# Mutating an antibody Fv against a Bradyrhizobium mobilization protein

Our target is a mobilization protein from an unclassified Bradyrhizobium.

Target sequence (residues unprefixed): MDTTETKPKRIKRTPEQRLTALAAETARVEAEIQARDEREAKVVGAVVIRWAYDSPANAKQLVSIIDNDGLPDVDLRRVTDLLGRLHIFSMRQDPVPPTETEHS

Starting Fv (heavy chain H:, light chain L:, each numbered sequentially): VH: QVQLVQSGAEVKKPGSSVKVSCKASGYTFTDRPINWVRQAPGQGLEWMGEINPESGNTYYNEKFKAKATITADKSTSTAYMELSSLRSEDTAVYYCARLGNYDRFEMDYWGQGTTVTVSS VL: DIQMTQSPSSLSASVGDRVTITCRASQDISKYVNWYQQKPGKAPKLLIYYARLLQSGVPSRFSGSGSGTDFTFTISSLQPEDIATYFCQQDYSYLPTFGGGTKVEIK

Predicted structure:
Amino acid sequence: MDTTETKPKRIKRTPEQRLTALAAETARVEAEIQARDEREAKVVGAVVIRWAYDSPANAKQLVSIIDNDGLPDVDLRRVTDLLGRLHIFSMRQDPVPPTETEHS
Amino acid sequence: QVQLVQSGAEVKKPGSSVKVSCKASGYTFTDRPINWVRQAPGQGLEWMGEINPESGNTYYNEKFKAKATITADKSTSTAYMELSSLRSEDTAVYYCARLGNYDRFEMDYWGQGTTVTVSS
Amino acid sequence: DIQMTQSPSSLSASVGDRVTITCRASQDISKYVNWYQQKPGKAPKLLIYYARLLQSGVPSRFSGSGSGTDFTFTISSLQPEDIATYFCQQDYSYLPTFGGGTKVEIK
Repeated sequence: MDTTETKPKRIKRTPEQRLTALAAETARVEAEIQARDEREAKVVGAVVIRWAYDSPANAKQLVSIIDNDGLPDVDLRRVTDLLGRLHIFSMRQDPVPPTETEHS
Repeated sequence: QVQLVQSGAEVKKPGSSVKVSCKASGYTFTDRPINWVRQAPGQGLEWMGEINPESGNTYYNEKFKAKATITADKSTSTAYMELSSLRSEDTAVYYCARLGNYDRFEMDYWGQGTTVTVSS
Repeated sequence: DIQMTQSPSSLSASVGDRVTITCRASQDISKYVNWYQQKPGKAPKLLIYYARLLQSGVPSRFSGSGSGTDFTFTISSLQPEDIATYFCQQDYSYLPTFGGGTKVEIK
């Protein structure tokens, strides 16, 4: 018991038009894979950063992992603020105390 | 264009005090800490202290804690350092410098320096 | 306090020479080293931060490297305008400290 709707009439394409359509479909699929991979990286990155703030030791470990990865300078610049925050957190045992003349 | 402009050179007698100013422009004054660094003649650089201009919180090198008082005025975008009970050893160039941000401690912009000479 | 031992204290080199300056920290400071240039009569200028990152507007002949306790600053091809004293500085601790400086002169 097959029910079939009329398929759209197939338009003949030149070989060159078929290559263009395949290239466009390949590009769409590649973009979907990239978007999925980026979503996964974002979620895992957030989890790892939260874990780093569980303790000063974890923060030091994440800094070490990033420093040893061999990141290009452009990527390292993008994370220097994070590395700074992790470092500040990792030093919580010995903060410099504020002075008695504090005010805003 | 970020700029830190310091007050002019001072010649002071021992036992007096001096107040050095550091006026910031080209950025939001409260977005970055201001640091003070001294350089005695022919010598290297010594960090003296820091102010968070938003909160007014200060942090000092213990070496200078009894010597220096660091303040800031948000309304004029100006940081100050007052040196008390001046001695000949306080003869130096005093710099203010801005940090890269609250998460980083590199000094990315410096004032031109203020020469303080303490002599009889 | 973290001591930064900088060497040499001075050097003299020809235009075009490769110049290398070192700093040693008294403890592991990861990559928390900055390098500053101070020309005669001028304020210091930041060149390198986080051991190896070039500050905006700084010529690419300047570079830095190292981690832990041993750090190197390099000028790949010395230029006449590079006559200056160079300082390393650690920003690992809440008490930043500077190396003693290296005076670079042209022969």

Every structure and binding effect we discuss is computed rather than measured.

## Step 1: H:Asp103, L:Lys31, L:Tyr32

We begin with H:Asp103Glu, L:Lys31Arg and L:Tyr32Phe. Predicted affinity increases, making this the current lead.

In CDR-H3, H:Glu103 preserves the salt bridge to Arg85. In CDR-L1, L:Arg31 still hydrogen-bonds to Asp67's backbone, while L:Phe32 stays against His87 but gives up a hydrogen bond to Leu83's backbone. The pose shifts, and these contacts don't explain the gain.

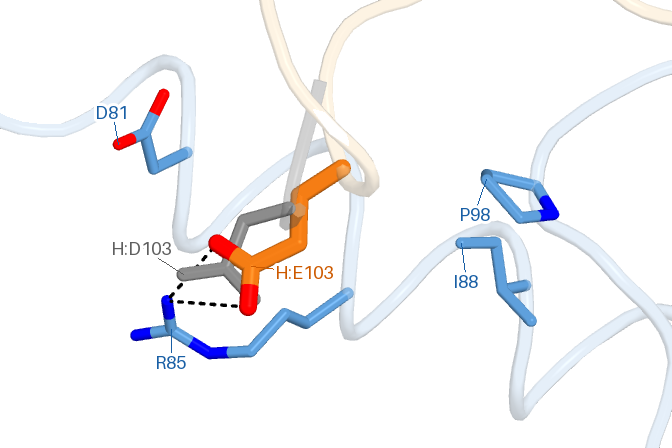
H:Asp103Glu near Asp81 and Arg85, with the old side chain gray, the new one orange and target residues blue. Dashes in these pictures mark polar contacts in a single prediction; the discussion ignores those that don't recur across predictions.

## Step 2: H:Phe105, L:Tyr94, L:Leu95

With H:Phe105Arg, L:Tyr94Thr and L:Leu95Pro, predicted affinity increases, and we carry all three forward.

H:105 loses its contact with Ile88, and L:94 its contacts with Met91 and Thr101. L:95 has no stable contact before or after. The Fv repositions, so perhaps the benefit lies in loop shape.

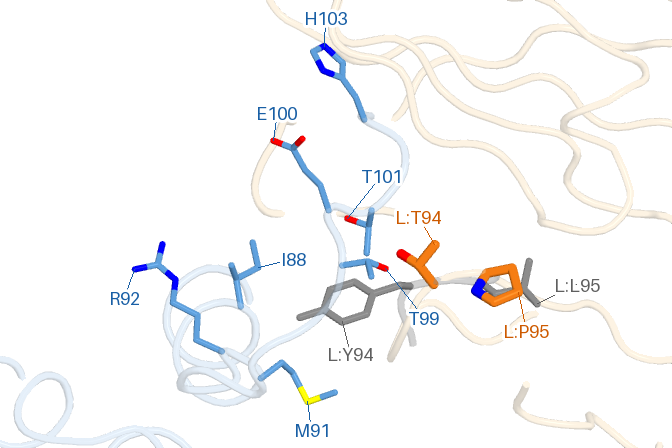
L:Tyr94Thr and L:Leu95Pro in CDR-L3, with Ile88, Met91 and Thr101.

## Step 3: H:Pro33, H:Glu103, L:Arg31

Next come H:Pro33Asn, H:Glu103Asn and L:Arg31Lys. Predicted affinity decreases sharply, so we discard them.

L:Lys31 keeps the Asp67 contacts, and H:33 stays off the target. H:Asn103 removes a negative charge near Asp81 and hydrogen-bonds to it, which sounds helpful. But neighboring H:Arg104 loses its salt bridge to Asp81, a plausible cost.

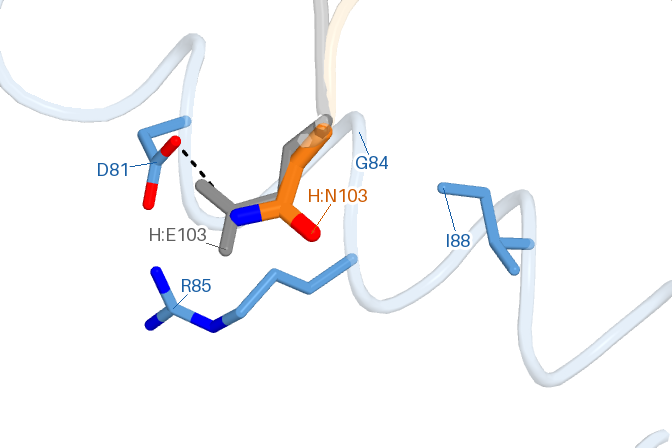
H:Glu103Asn beside Asp81, Gly84 and Arg85.

## Step 4: H:Glu103, L:Phe32, L:Thr94

H:Glu103Asp, L:Phe32Tyr and L:Thr94Tyr restore starting residues. Predicted affinity decreases, and the current lead stays.

H:Asp103 forms a salt bridge with Arg85, which H:Glu103 now only lies against. L:Tyr32 regains its bond to Leu83, while L:Tyr94 finds no lasting partner. Notice that added polar contacts need not improve a design.

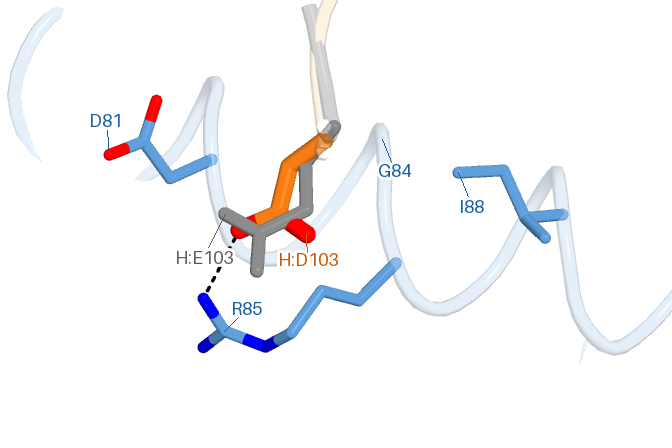
H:Glu103Asp with Asp81, Gly84 and Arg85.

## Step 5: H:Ser55, H:Gly100, L:Pro96

Now take H:Ser55Asn, H:Gly100His and L:Pro96Phe. Predicted affinity increases, and this becomes the current lead.

None of these positions, in CDR-H2, CDR-H3 and CDR-L3, consistently touches the target before or after. Yet H:Arg105 now rests against Ile88, suggesting an indirect effect on the loops.

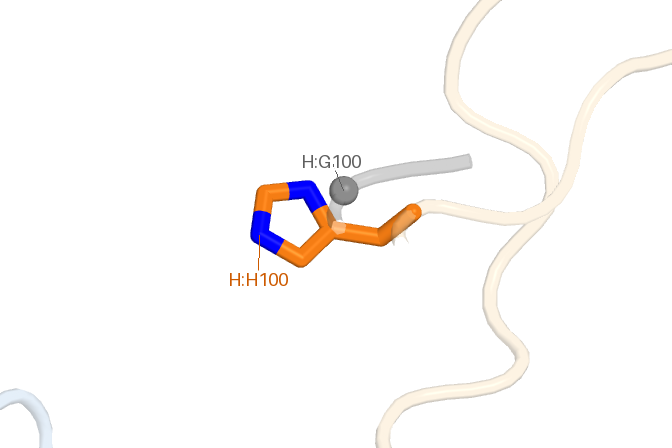
H:Gly100His, with no target residue close enough to draw.

## Step 6: H:Arg104, L:Tyr49, L:Tyr92

H:Arg104Tyr, L:Tyr49Val and L:Tyr92Phe bring a large decrease in predicted affinity, and we drop them.

H:Arg104 offers a salt bridge to Asp81 and a hydrogen bond to Thr80; tyrosine makes neither, the likeliest problem. Framework position L:49 loses only glancing contacts, and L:Phe92 retains those with His87 and Met91.

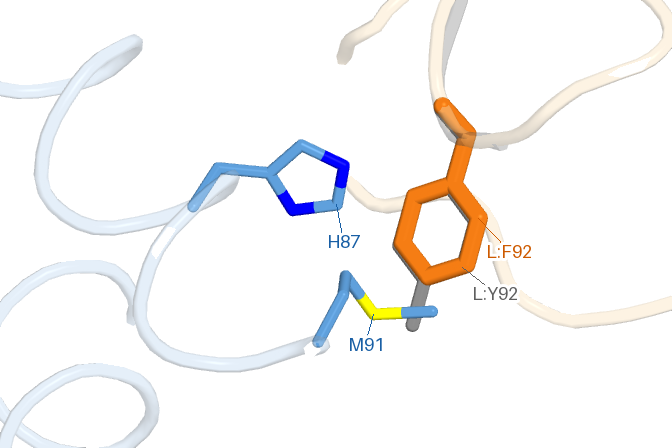
L:Tyr92Phe beside His87 and Met91.

## Step 7: H:Tyr102, H:Arg105, L:Arg52

For H:Tyr102Pro, H:Arg105Pro and L:Arg52Lys, predicted affinity decreases steeply. We keep the current lead.

L:Lys52 preserves the salt bridge to Asp73, and H:102 still grazes Ile88. But H:Pro105 loses Ile88, and the pose moves. Proline restricts the backbone, so CDR-H3 may be distorted.

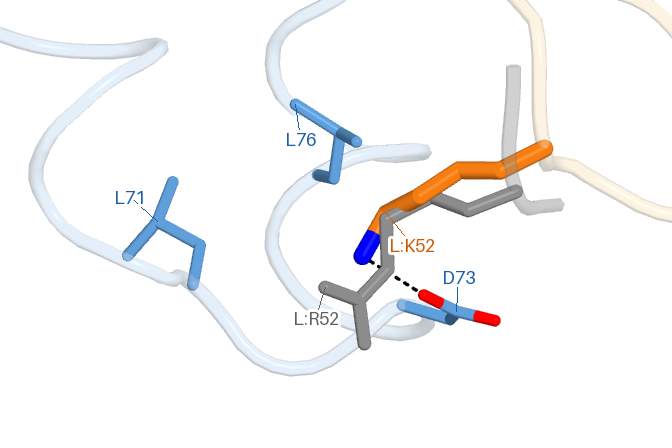
L:Arg52Lys with Leu71, Asp73 and Leu76.

## Step 8: L:Phe32, L:Tyr49, L:Leu53

We try L:Phe32Pro, L:Tyr49Trp and L:Leu53Ser. Predicted affinity decreases drastically, and we set them aside.

The variant cannot be placed reliably, so we reason from the old contacts. L:Phe32 meets His87, and L:Leu53 lies against Asp73, Leu76 and Arg77. Smaller residues may forfeit that packing, while tryptophan may crowd Arg77 and Thr80.

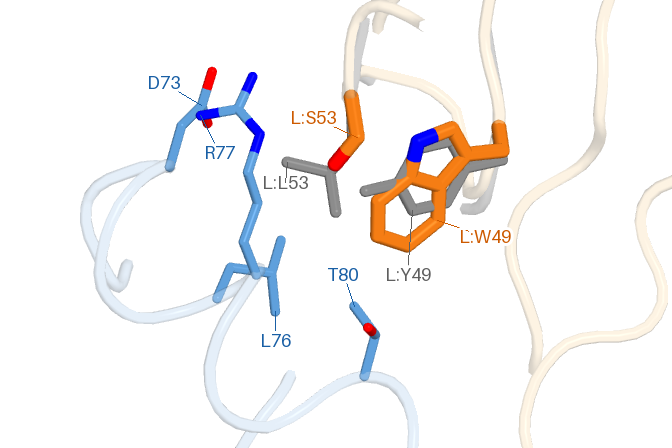
L:Leu53Ser and L:Tyr49Trp, overlaid on the current lead's pose, near Asp73, Leu76, Arg77 and Thr80.

## Step 9: H:Tyr102, H:Glu103, L:Phe32

H:Tyr102Pro, H:Glu103Asp and L:Phe32Trp leave predicted affinity about the same, so the current lead stands.

H:Pro102 still skims Ile88, and H:Asp103 pairs with Arg85. The larger L:Trp32 reaches Leu83 and Gly84 as well as His87. There appears to be room for a bigger ring, though the set gains nothing.

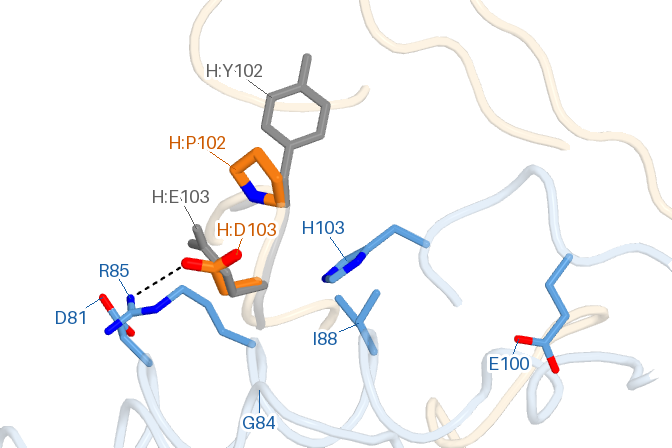
H:Glu103Asp and H:Tyr102Pro near Asp81, Arg85 and Ile88.

## Step 10: H:Arg105, L:Tyr50, L:Tyr92

Predicted affinity decreases greatly with H:Arg105Phe, L:Tyr50Ile and L:Tyr92Ser, and none is kept.

In CDR-L2, L:Tyr50 hydrogen-bonds to Asp67 and sets its ring against Leu76 and Leu83. Isoleucine merely brushes Leu76 and Thr80. L:Ser92 adds a hydrogen bond to His87 but loses packing there and at Met91, while H:Phe105 keeps Ile88. Either lost tyrosine could matter.

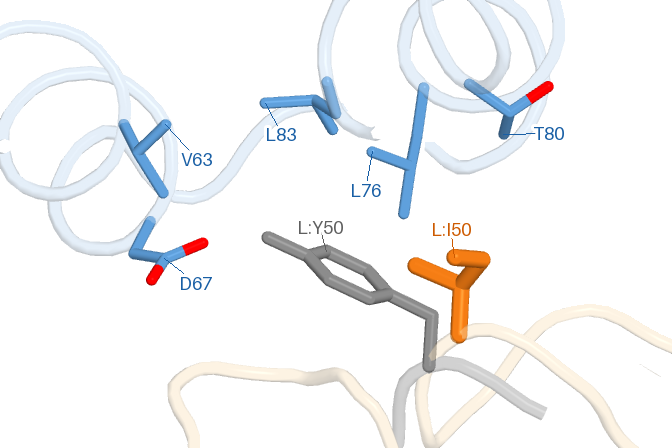
L:Tyr50Ile among Asp67, Leu76, Thr80 and Leu83.

## Step 11: H:Arg104, L:Tyr49, L:Ser93

After H:Arg104Ser, L:Tyr49Arg and L:Ser93Thr, predicted affinity is essentially unchanged, and we stay with the current lead.

H:Ser104 trades the Asp81 salt bridge for a hydrogen bond. L:Arg49 takes over hydrogen bonding to Thr80, despite the like charge of nearby Arg77, and this may compensate. L:93 remains at the fringe of Met91.

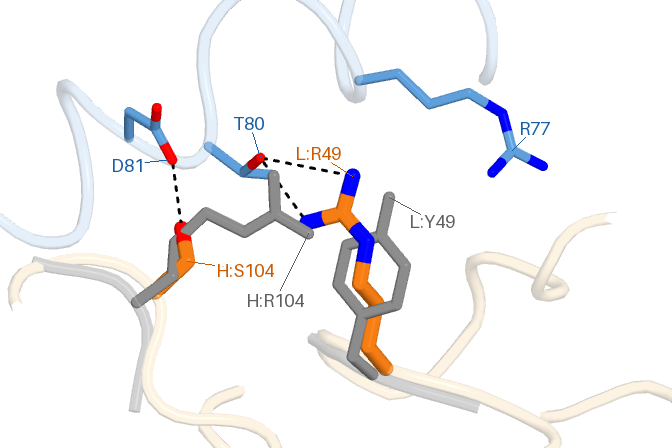
H:Arg104Ser and L:Tyr49Arg with Arg77, Thr80 and Asp81.

## Step 12: H:Asn101, L:Tyr50, L:Arg52

Consider H:Asn101Leu, L:Tyr50Phe and L:Arg52Gly. A large decrease in predicted affinity rules them out.

L:Phe50 still meets Leu76 and Leu83 but has no hydroxyl for Asp67. L:Gly52 gives up the Asp73 salt bridge and Leu76 contact, while H:101 remains marginal to Asp81. The pose shifts, plausibly because CDR-L2 has released both aspartates.

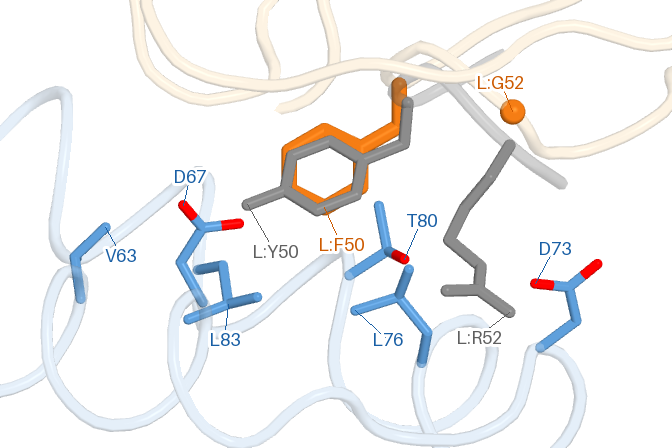
L:Tyr50Phe and L:Arg52Gly near Asp67, Asp73, Leu76 and Leu83.

## Step 13: H:Tyr102, H:Glu103, L:Arg52

Combining H:Tyr102Pro, H:Glu103Asp and L:Arg52Lys, we see little change in predicted affinity and retain the current lead.

H:Asp103 pairs with Arg85, L:Lys52 pairs with Asp73, and H:Pro102 grazes Ile88. Step 7 shares two of these mutations, which points to H:Arg105Pro as the trouble there, though H:103 also differs.

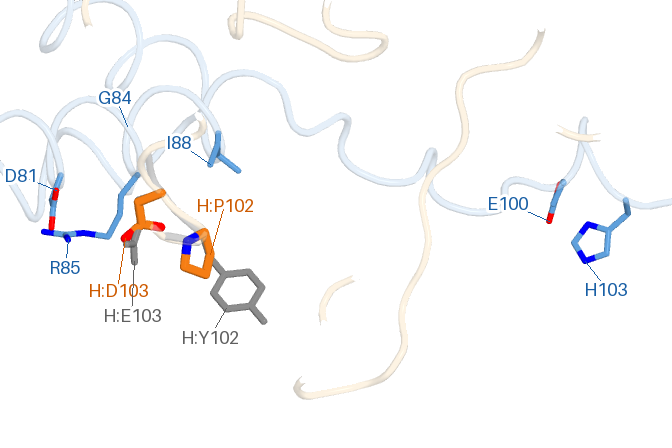
H:Glu103Asp and H:Tyr102Pro with Gly84, Arg85 and Ile88.

## Step 14: H:Tyr102, L:Tyr49, L:Arg52

Under H:Tyr102His, L:Tyr49Gln and L:Arg52Gln, predicted affinity holds roughly steady, so nothing is adopted.

H:102 and L:49 remain peripheral. L:Gln52 replaces the Asp73 salt bridge with a hydrogen bond and still lies against Leu76. A long polar side chain seems sufficient here, even uncharged.

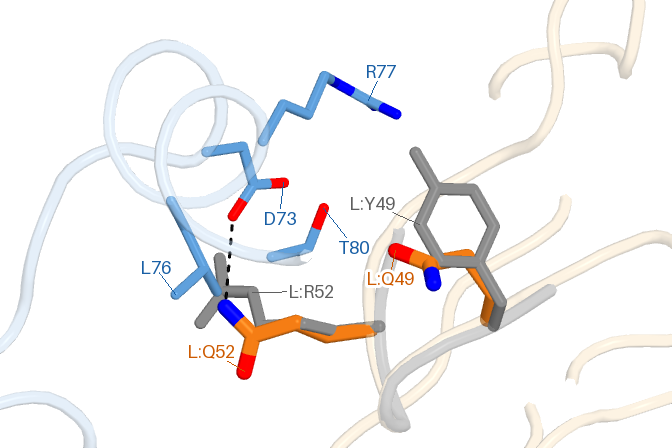
L:Arg52Gln and L:Tyr49Gln near Asp73, Leu76, Arg77 and Thr80.

## Step 15: H:Tyr102, L:Tyr49, L:Tyr50

We turn to H:Tyr102Arg, L:Tyr49Arg and L:Tyr50Asp. Predicted affinity decreases sharply; the current lead remains.

L:Asp50 loses Asp67, Leu76 and Leu83, and the pose moves. A short, acidic side chain is probably ill suited to an aspartate and leucines. L:Arg49 bonds to Thr80 as in step 11, and H:Arg102 only skims Ile88, so suspicion falls on L:50.

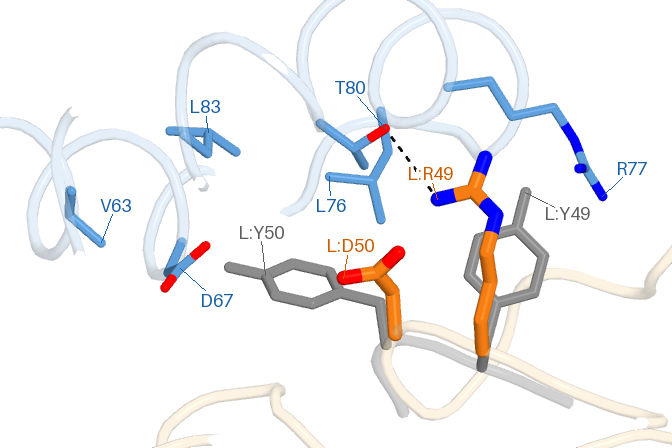
L:Tyr50Asp and L:Tyr49Arg with Asp67, Leu76, Arg77, Thr80 and Leu83.

## Step 16: H:Arg104, H:Arg105, L:Tyr92

With H:Arg104Leu, H:Arg105Gln and L:Tyr92Leu comes a steep decrease in predicted affinity, and we reject the set.

No dependable binding arrangement emerges. The old side chains engage Thr80, Asp81, His87, Ile88 and Met91. Leucine cannot supply H:Arg104's polar bonds, but we cannot apportion the loss.

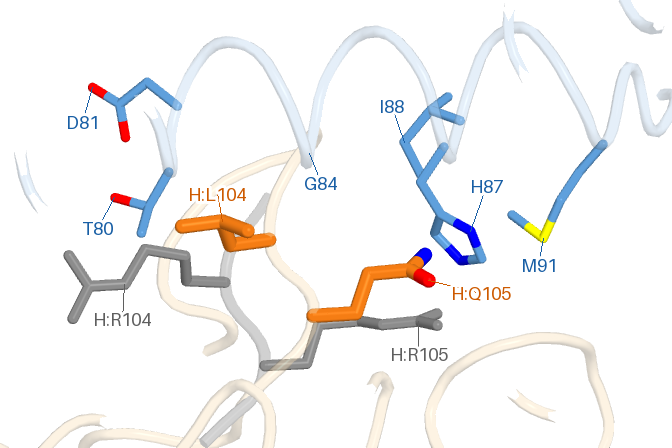
H:Arg104Leu and H:Arg105Gln with Thr80, Asp81 and Ile88.

## Step 17: H:Asn52, H:Asn101, L:Tyr49

H:Asn52Ala, H:Asn101Ser and L:Tyr49Arg make no clear difference to predicted affinity and are not carried forward.

H:52 stays off the target, and H:101 loses only a faint contact with Asp81. L:Arg49 gains a hydrogen bond to Thr80 as H:Arg104 loses its own, which looks like an even exchange.

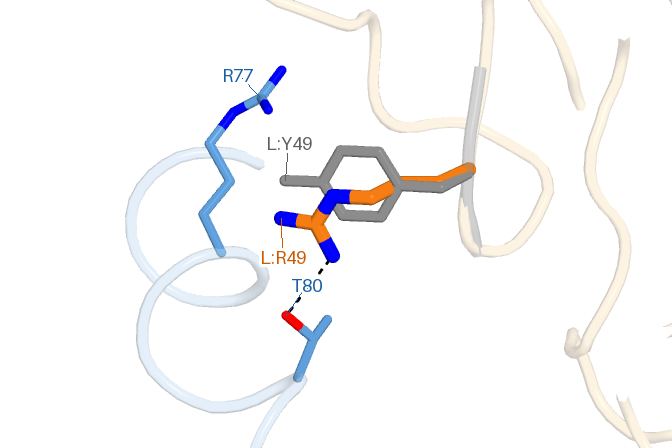
L:Tyr49Arg beside Arg77 and Thr80.

## What this target wants

The best design comes from step 5 and carries the mutations of steps 1, 2 and 5. Its predicted affinity is far above the starting Fv's, and its modelled interface is moderately confident.

Final sequence: VH: QVQLVQSGAEVKKPGSSVKVSCKASGYTFTDRPINWVRQAPGQGLEWMGEINPENGNTYYNEKFKAKATITADKSTSTAYMELSSLRSEDTAVYYCARLHNYERREMDYWGQGTTVTVSS VL: DIQMTQSPSSLSASVGDRVTITCRASQDISRFVNWYQQKPGKAPKLLIYYARLLQSGVPSRFSGSGSGTDFTFTISSLQPEDIATYFCQQDYSTPFTFGGGTKVEIK

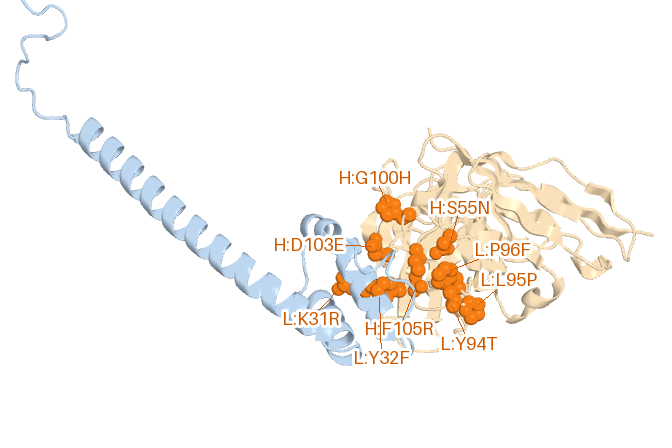
The final complex, with the target pale blue, the binder pale orange and side chains that differ from the start as orange spheres.

Mutations came in groups, so each preference is an inference. The target presents aspartates among hydrophobic helical patches, and the predictions favor side chains that serve both. The clearest case is L:Tyr50, with its hydroxyl on Asp67 and its ring against Leu76 and Leu83. Nearby, they favor a long polar residue at L:52 for Asp73, and keeping L:Leu53 against Leu76 and L:Arg31 against Asp67.

In CDR-H3, they favor H:Arg104 for Thr80 and Asp81, although serine is tolerated alongside L:Arg49. They also favor an acidic H:103 near Arg85, and H:Arg105 against Ile88. Around His87, they favor aromatic rings at L:32 and L:92. H:102 and L:49 accept several substitutions.

The predictions argue against replacing L:Tyr50, putting hydrophobic residues at H:104, placing proline at H:105 or L:32, and stripping the side chains from L:52 or L:53.